Nanobody design against a primase C-terminal 2 domain-containing protein

The target was a primase C-terminal 2 domain-containing protein from Rhodobacterales.

Target sequence: MTLGEVLTAARNSGNGIQDWLAPAEPEIWAALGEAAEAEGLDHATYARLAVADFSNRAPEEDWATMMSRIRDAQDPGQACLLSMITWRMANGDGKCGHSH

Starting nanobody, numbered sequentially along the chain: QVQLVESGGGSVQAGGSLRLSCAASGSTAFIRILGWFRQAPGKEREGVAALRRSSGSTYYANSVKGRFTVSLDNAKNTVYLQMNSLKPEDTALYYCAADFVLPRNFLRPESYSYWGQGTQVTVSA

This is the structural model for those sequences.
């Protein structure tokens, strides 16, 4: 997949996140909700920010790591989105993104 | 972000049983898959058993199906491998692995990013 295809797939997965994530992965849904609430956001808004923040701030190393992880994924868009969400939780908004 | 620690390895005679444990810590809420892998001397690491956390679905290598059972205690973040009817060819270093991504094949080592240090299982004839 190209970089543009990955970003499009991640955004599309984020647009429908409640429909696929909440029933399939309730523990992840709860963890996402807690992180979002800490910033005054809902699940969907947090996910959208995670894609944008990763896109704008993640260093080449973190891009390479994510792309390697999603190579064999069942749903690359969902895998990419979750990778960007966990990246944002670990690095926080406004932090340098040079570590995982 | 995820640390995995295996335990329960040891030496046993053929036909015996062992139960391996793998305790997960760190960012465990995002773990979607857990797996057991093994590597015998001179061989490549191979998948033994895996579990999809949310559904409890399990996957086994043909060589261990019917003899090994993978299970998860979510409250303890601990995955187990019950190994029955052990054979000398089961002798290997056993690894616990985990990942945040659902792969097409749950028994491929390349699908897992977090690994334990391994626990030795030795089965004598």
């Amino acid at each position: 997949m190209t970089l543009g295809e990955v970003l499009t797939a991640a955004r599309n997965s984020g647009n429908g996140i409640q429909d696929w994530l909440a029933p399939a992965e309730p523990e992840i849904w709860a963890a996402l909700g807690e992180a979002a609430e800490a910033e005054g956001l809902d699940h969907a808004t947090y996910a959208r920010l995670a894609v944008a923040d990763f896109s704008n701030r993640a260093p080449e190393e973190d891009w390479a790591t994510m792309m390697s992880r999603i190579r064999d994924a069942q749903d690359p868009g969902q895998a990419c989105l979750l990778s960007m969400i966990t990246w944002r939780m670990a690095n926080g908004d406004g932090k340098c993104g040079h570590s995982h | 972000q995820v640390q995995l620690v295996e335990s329960g390895g040891g030496s046993v005679q053929a036909g015996g049983s062992l139960r391996l444990s793998c305790a997960a810590s760190g960012s465990t809420a995002f773990i979607r898959i857990l797996g057991w892998f093994r590597q015998a001397p001179g061989k490549e690491r191979e998948g033994v058993a895996a579990l999809r956390r949310s559904s409890g679905s399990t996957y086994y290598a043909n060589s261990v199906k019917g003899r090994f059972t993978v299970s998860l205690d979510n409250a303890k973040n601990t995955v187990y491998l019950q190994m029955n009817s052990l054979k000398p060819e089961d002798t290997a270093l056993y690894y616990c692995a985990a990942d945040f991504v659902l792969p097409r094949n749950f028994l491929r080592p390349e699908s897992y990013s977090y690994w334990g240090q391994g626990t030795q299982v030795t089965v004598s004839a």

All structures and binding effects described here were computed, not measured.

Trial 1. With Ser113→Asp in place, predicted binding stayed about level with the starting design, the first reference. In CDR3, Ser113 had hydrogen-bonded to target Arg69. Aspartate offered a complementary charge, but here it only rested against the arginine without forming a salt bridge. The mutation was not kept.

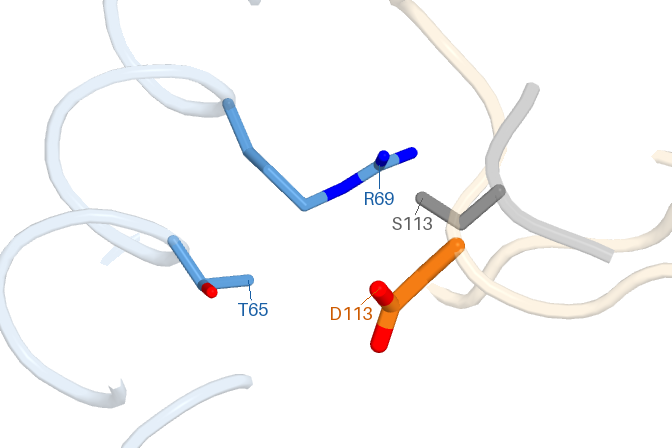
Ser113→Asp near target Thr65 and Arg69, with the old side chain gray, the new one orange and target residues blue. Only one of the repeated predictions is pictured each time, with dashes for its possible hydrogen bonds; the text counts only contacts that most of the models share.

Trial 2. Binding was evaluated for Phe30→Val, Ser54→Tyr and Arg108→Lys, which together hurt predicted binding. The CDR1 Phe30 ring had lain against target Ile28, Ala31, Thr86 and Met89, a largely nonpolar patch that the smaller valine only grazed. In CDR2, Tyr54 gained contact with target Glu25 and Glu27, but neighboring Arg53 lost its salt bridge to the latter. In CDR3, Lys108 preserved the salt bridge to target Asp72. Poorer coverage of the patch was a plausible cause, though not an isolated one. The reference stood.

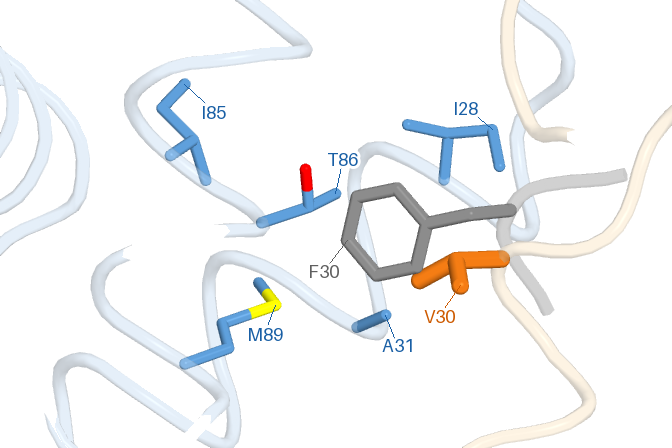
Phe30→Val with target Ile28, Ala31, Ile85, Thr86 and Met89.

Trial 3. Tagged Arg32→Gly, Leu102→Thr and Ser113→Asp; the binder was now predicted to bind far less readily. In the reference, CDR1 Arg32 formed a salt bridge with target Glu25 and lay along target Ile28 and Leu82, while CDR3 Leu102 met target Gln74 through a backbone hydrogen bond and close packing. The variant could not be placed reliably. Since Asp113 alone had been neutral, suspicion fell on the other mutations, especially glycine's removal of a whole side chain. None was kept.

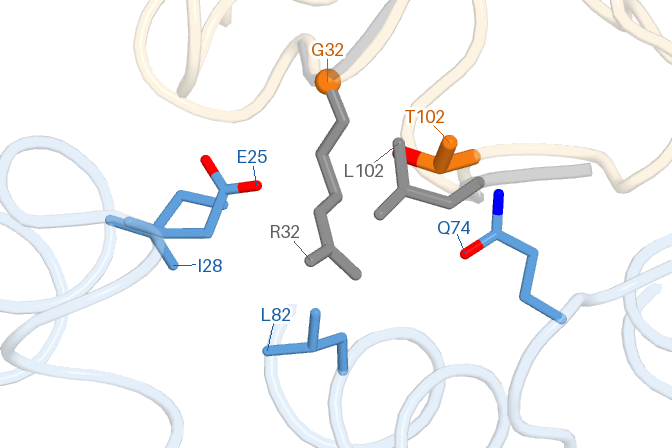
Leu102→Thr and Arg32→Gly laid onto the reference pose, with target Glu25, Ile28, Gln74 and Leu82.

Trial 4. It seemed that Arg53→Lys, when placed in the reference, was favorable to predicted binding. Both side chains formed a salt bridge from CDR2 to target Glu27, and with lysine present, binder Ala29 also settled against that glutamate. The slimmer lysine may have let CDR1 approach more closely while preserving the charge pair. This variant became the reference.

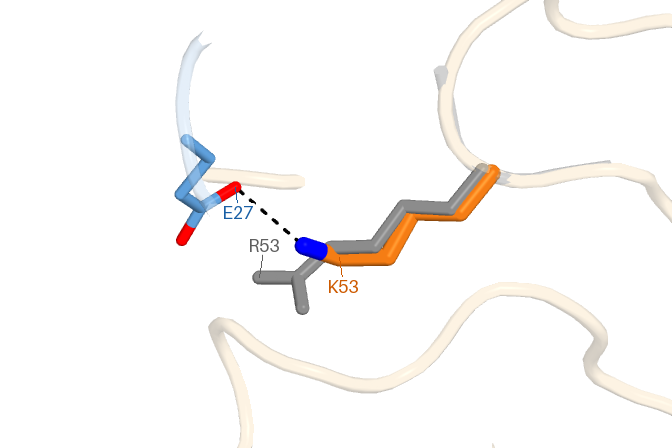
Arg53→Lys with target Glu27.

Trial 5. Flag on Asp99→Val: a large predicted affinity loss. In the reference, CDR3 Asp99 formed a salt bridge with target Arg69, whereas valine made no lasting contact with the target. Binder Arg32 also lost its packing against target Ile28 and Leu82. The aspartate may therefore have both answered the arginine's charge and helped position the surrounding loops. Asp99 was retained.

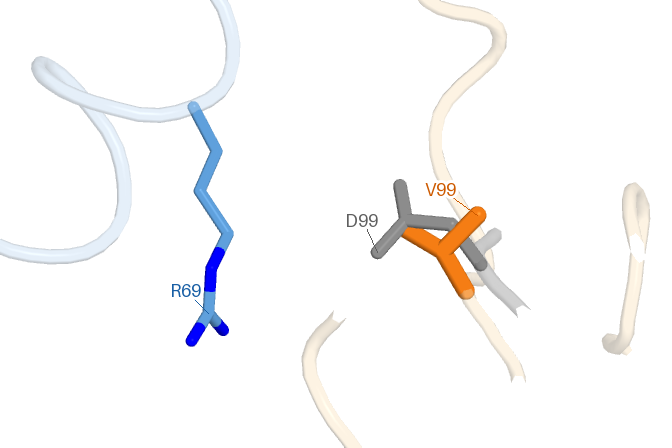
Asp99→Val with target Arg69.

Trial 6. What was modeled in this case was Arg52→Lys, and it appeared to impair binding. CDR2 Arg52 had just reached target Glu25, but lysine had no persistent target contact, and binder Arg104 lost its packing against target Gln74. Arginine's extra reach may have mattered, although so light a contact did not fully explain the decline. The reference was unchanged.

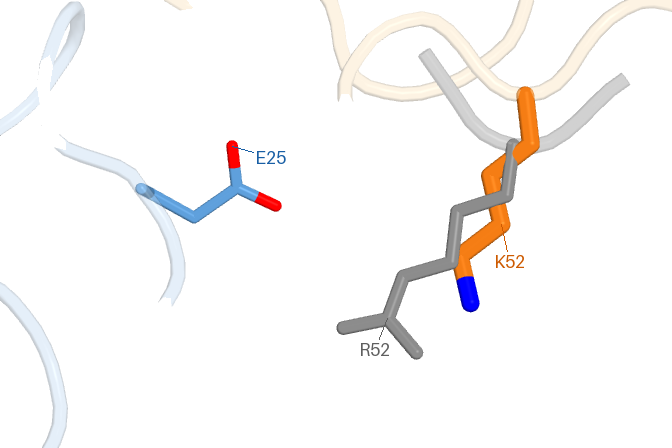
Arg52→Lys with target Glu25.

Trial 7. With Phe30→Gln, Ser54→Lys and Tyr114→Trp in place, predicted binding fell steeply. Phe30 had covered the patch around target Ile28 and Met89, Ser54 had hydrogen-bonded to target Glu25, and CDR3 Tyr114 had brushed target Arg69. No dependable binding arrangement emerged for the variant. Polar glutamine seemed a poor substitute for an aromatic ring on that patch, but the other mutations could have contributed. All were dropped.

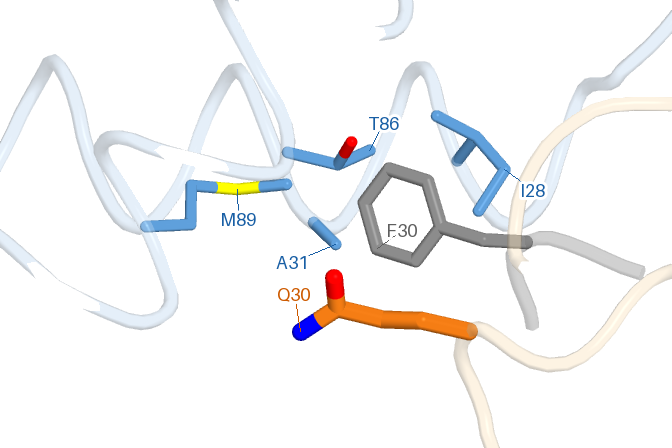
Phe30→Gln with target Ile28, Ala31, Thr86 and Met89.

Trial 8. Binding was evaluated for Val101→Ile, Pro103→Ala and Arg104→Lys, all in CDR3, which together helped predicted binding. Isoleucine kept valine's contacts with target Ala73 and Ala79 and extended to target Arg69. Ala103 preserved the backbone hydrogen bond to target Gln74. Lys104 preserved the one to target Asp72 and added target Ala73 to its packing against Gln74. The loop seemed to fit more fully with its backbone bonds intact, though no single mutation could be credited. All three entered the reference.

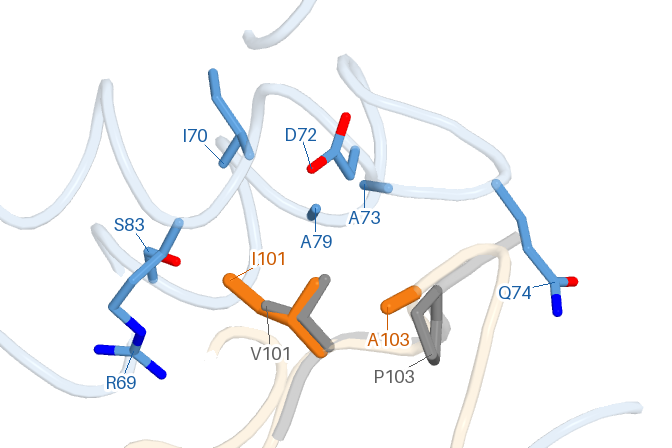
Val101→Ile and Pro103→Ala with target residues including Arg69, Ala73, Gln74 and Ala79.

Trial 9. Tagged Phe30→Pro, Arg32→Glu and Ile101→Val; the binder was now expected to bind far less readily. Its position on the target became uncertain. Proline removed the ring that had spanned target Ile28 to Met89, and glutamate put a negative charge where Arg32 had paired with target Glu25. Valine had been accommodated at binder position 101 in earlier references, so the CDR1 mutations were the likelier causes. The reference stood.

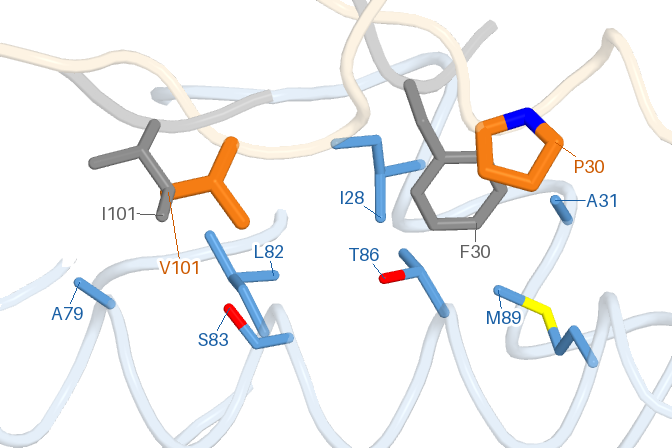
Phe30→Pro and Ile101→Val with target residues including Ile28, Ala79, Thr86 and Met89.

Trial 10. It seemed that Arg32→Lys, when placed in the reference, was strongly unfavorable to predicted binding. Lysine kept the salt bridge to target Glu25 and the contact with target Ile28, but no longer packed closely with Glu25 or target Leu82. Positive charge alone was apparently insufficient: arginine's length and flat guanidinium group probably helped it fill this site. Arg32 stayed.

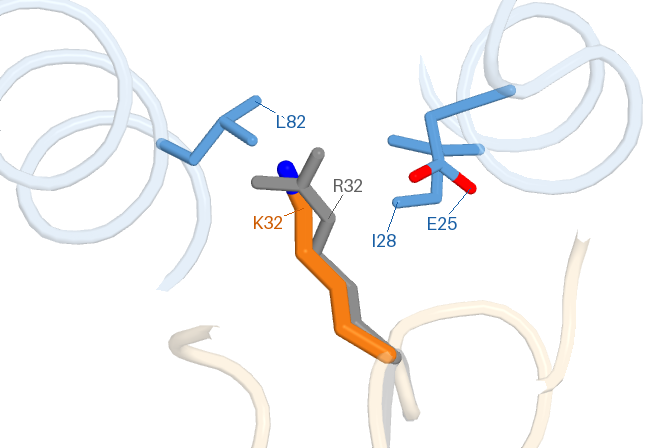
Arg32→Lys with target Glu25, Ile28 and Leu82.

Trial 11. Flag on Ile33→Val, Glu110→Gln and Ser113→Asp: a predicted affinity gain. Asp113 replaced serine's hydrogen bond to target Arg69 with a salt bridge, while binder Asp99 gave up its own bridge to that residue. In CDR3, Gln110 lightly met target Arg69 and Asp72, where glutamate had made no regular contact. CDR1 position 33 stayed off the target with either side chain. Contacts from binder Arg32 to target Ile28 and from binder Phe100 to target Thr86 were lost. Asp113 had been neutral in trial 1, so any benefit from it presumably depended on the other mutations now present, perhaps the removal of the nearby Glu110 charge. All three were carried forward.

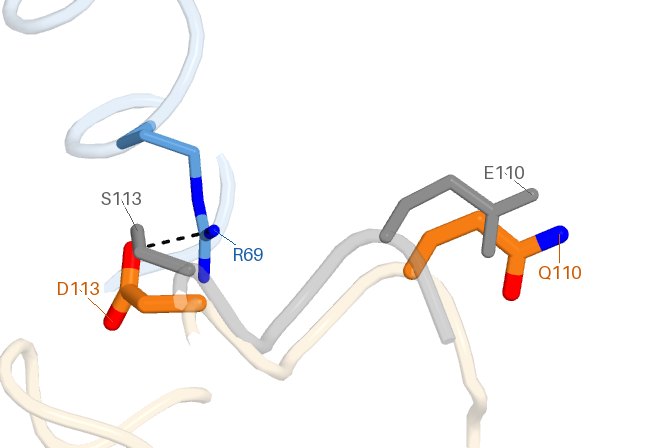
Ser113→Asp and Glu110→Gln with target Arg69.

Trial 12. What was modeled in this case was Ser54→Leu, Ile101→Glu and Lys104→Thr, and the set appeared to impair binding severely. In the reference, Ser54 hydrogen-bonded to the backbone of target Ala24, Ile101 nestled among target Arg69, Asp72, Ala73 and Ala79, and Lys104 ran along target Asp72 to Gln74. The variant had no well-defined placement. Leucine lacked serine's hydroxyl, glutamate brought charge into a partly nonpolar site, and threonine lacked lysine's reach; any of these could have been responsible. None was kept.

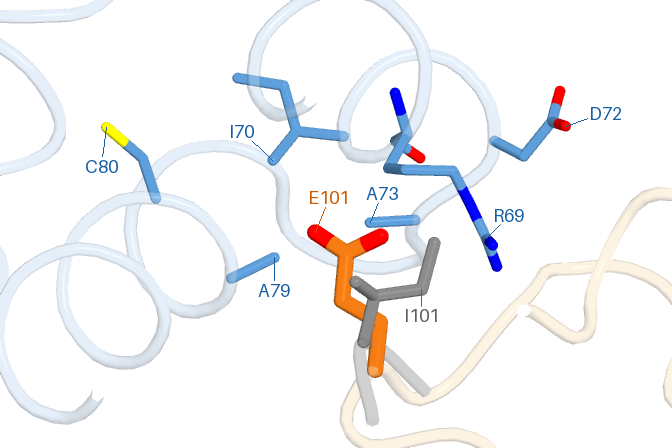
Ile101→Glu laid onto the reference pose, with target residues including Arg69, Asp72, Ala73 and Ala79.

Trial 13. With Phe30→His, Arg32→Met and Ile101→Met in place, predicted binding dropped sharply. Histidine offered a smaller, more polar ring to the Phe30 patch, which in this reference included target Ile85. Met32 could not form a salt bridge with target Glu25, and Met101 exchanged a branched side chain for a flexible one beside target Ala73 and Ala79. These were chemical inferences, since the variant's contacts could not be established. The reference was retained.

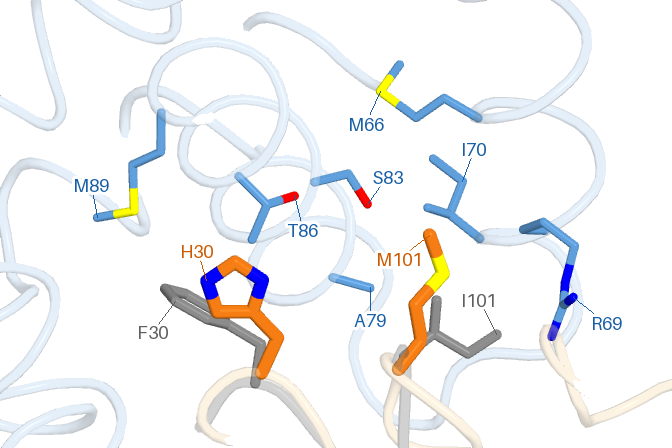
Ile101→Met and Phe30→His laid onto the reference pose, with target residues including Arg69, Ala79, Thr86 and Met89.

Trial 14. Binding was evaluated for Ile101→Asp, Leu102→Arg and Lys104→Thr, which together badly hurt predicted binding. The original residues had held CDR3 against target Asp72 to Gln74, with Leu102 and Lys104 supplying backbone hydrogen bonds. No trustworthy complex was obtained. As in trial 12, an acid at position 101 came with threonine at 104, so their effects could not be separated from each other or, here, from that of Arg102. The set was discarded.

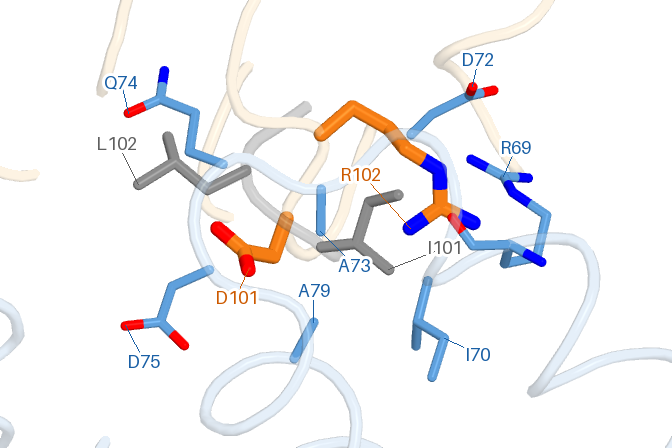
Ile101→Asp and Leu102→Arg laid onto the reference pose, with target residues including Asp72, Ala73, Gln74 and Ala79.

Trial 15. Tagged Arg32→Tyr, Ser54→Leu and Tyr112→Glu; the binder was now predicted to bind much less readily. Tyrosine could not reproduce the charge pair with target Glu25, and leucine could not offer a side-chain hydrogen bond to target Ala24. CDR3 Tyr112 had only skimmed target Arg69. The variant's placement was unresolved, though trial 10 made the loss of Arg32 a reasonable suspect. The reference stood.

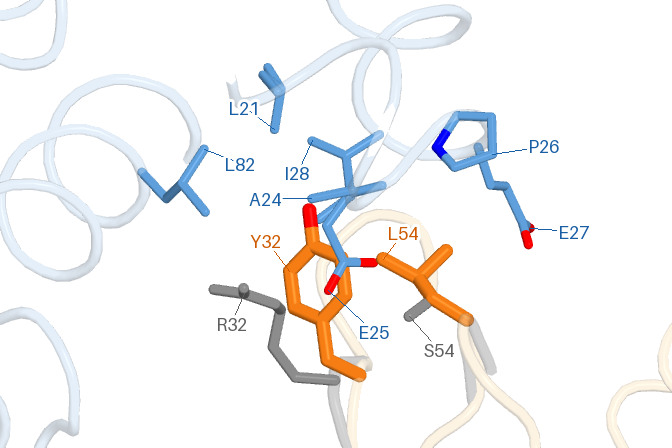
Arg32→Tyr and Ser54→Leu laid onto the reference pose, with target residues including Ala24, Glu25, Ile28 and Leu82.

Trial 16. It seemed that Leu102→Ile, Phe106→Ile and Asp113→Asn, when placed in the reference, were highly unfavorable to predicted binding. Ile102 kept the backbone bond and packing with target Gln74, while Ile106 in CDR3 lost phenylalanine's faint contact with it. Neutral Asn113 lay against target Arg69 without a salt bridge, and binder Arg52 lost the bridge it had by then formed to target Glu25. Binder Asp99 paired with Arg69 again, and the packing lost in trial 11 returned. These mixed changes did not clearly account for so large a decline. The mutations were dropped.

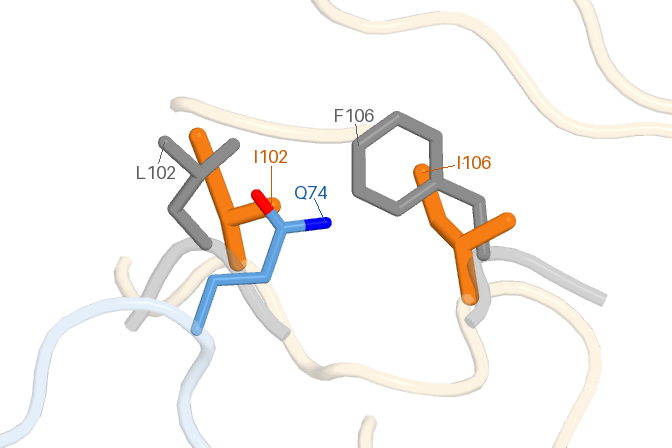
Leu102→Ile and Phe106→Ile with target Gln74.

Trial 17. Flag on Ser54→Asp, Ser111→Thr and Tyr112→Ile: a large predicted affinity loss. Ser54 had bonded to the target Ala24 backbone, the CDR3 Ser111 backbone had bonded to target Arg69, and Tyr112 had lightly touched that arginine. The variant could not be positioned with any certainty. Aspartate may have been repelled by target Glu25 and Glu27, or the two beta-branched residues may have disturbed CDR3. None was kept.

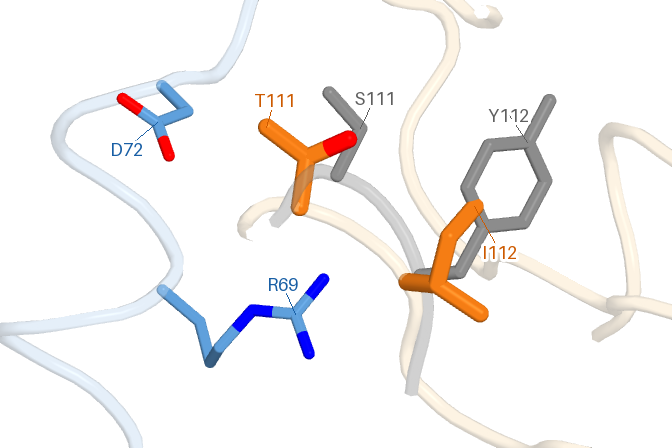
Ser111→Thr and Tyr112→Ile laid onto the reference pose, with target Arg69 and Asp72.

The best design overall came from trial 11. It carried Ile33→Val, Arg53→Lys, Val101→Ile, Pro103→Ala, Arg104→Lys, Glu110→Gln and Ser113→Asp, and was predicted to bind far better than the starting nanobody, with a confidently modeled interface.

Final sequence: QVQLVESGGGSVQAGGSLRLSCAASGSTAFIRVLGWFRQAPGKEREGVAALRKSSGSTYYANSVKGRFTVSLDNAKNTVYLQMNSLKPEDTALYYCAADFILAKNFLRPQSYDYWGQGTQVTVSA

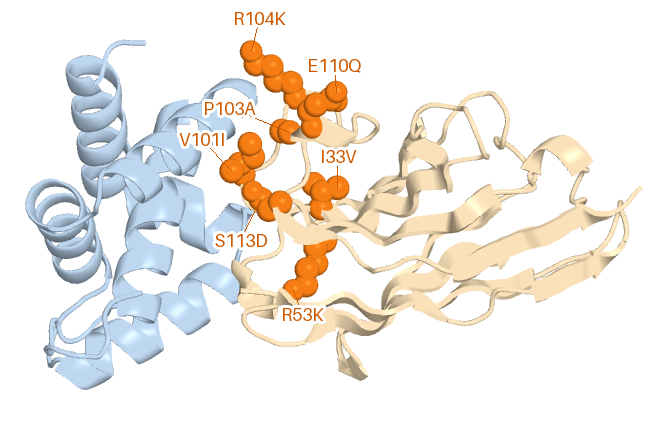
The final complex, with the target pale blue, the binder pale orange and side chains that differ from the start as orange spheres.

Against the target's helical patch of Ile28, Ala31, Ile85, Thr86 and Met89, the predictions favored a large nonpolar ring, supplied by binder Phe30. Target Glu25 and Glu27 called for positive partners of particular shapes: arginine at binder positions 32 and 52, and lysine at 53. Small, polar Ser54 suited the target Ala24 backbone.

In CDR3, the predictions favored a branched hydrophobic residue, Ile101, beside target Ala73 and Ala79, and backbone hydrogen bonds from binder positions 102 to 104 to target Asp72 and Gln74. Target Arg69 was best met by Asp113 in the company of Gln110 and Val33, with Asp99 retained even though its own salt bridge had gone.

The clearest substitutions to avoid, each unfavorable alone in the predictions, were lysine at binder position 32 or 52 and valine at 99. Replacing Phe30 or Ser54, or putting an acid at 101, also accompanied predicted losses every time, but always alongside other mutations, so those warnings were less certain.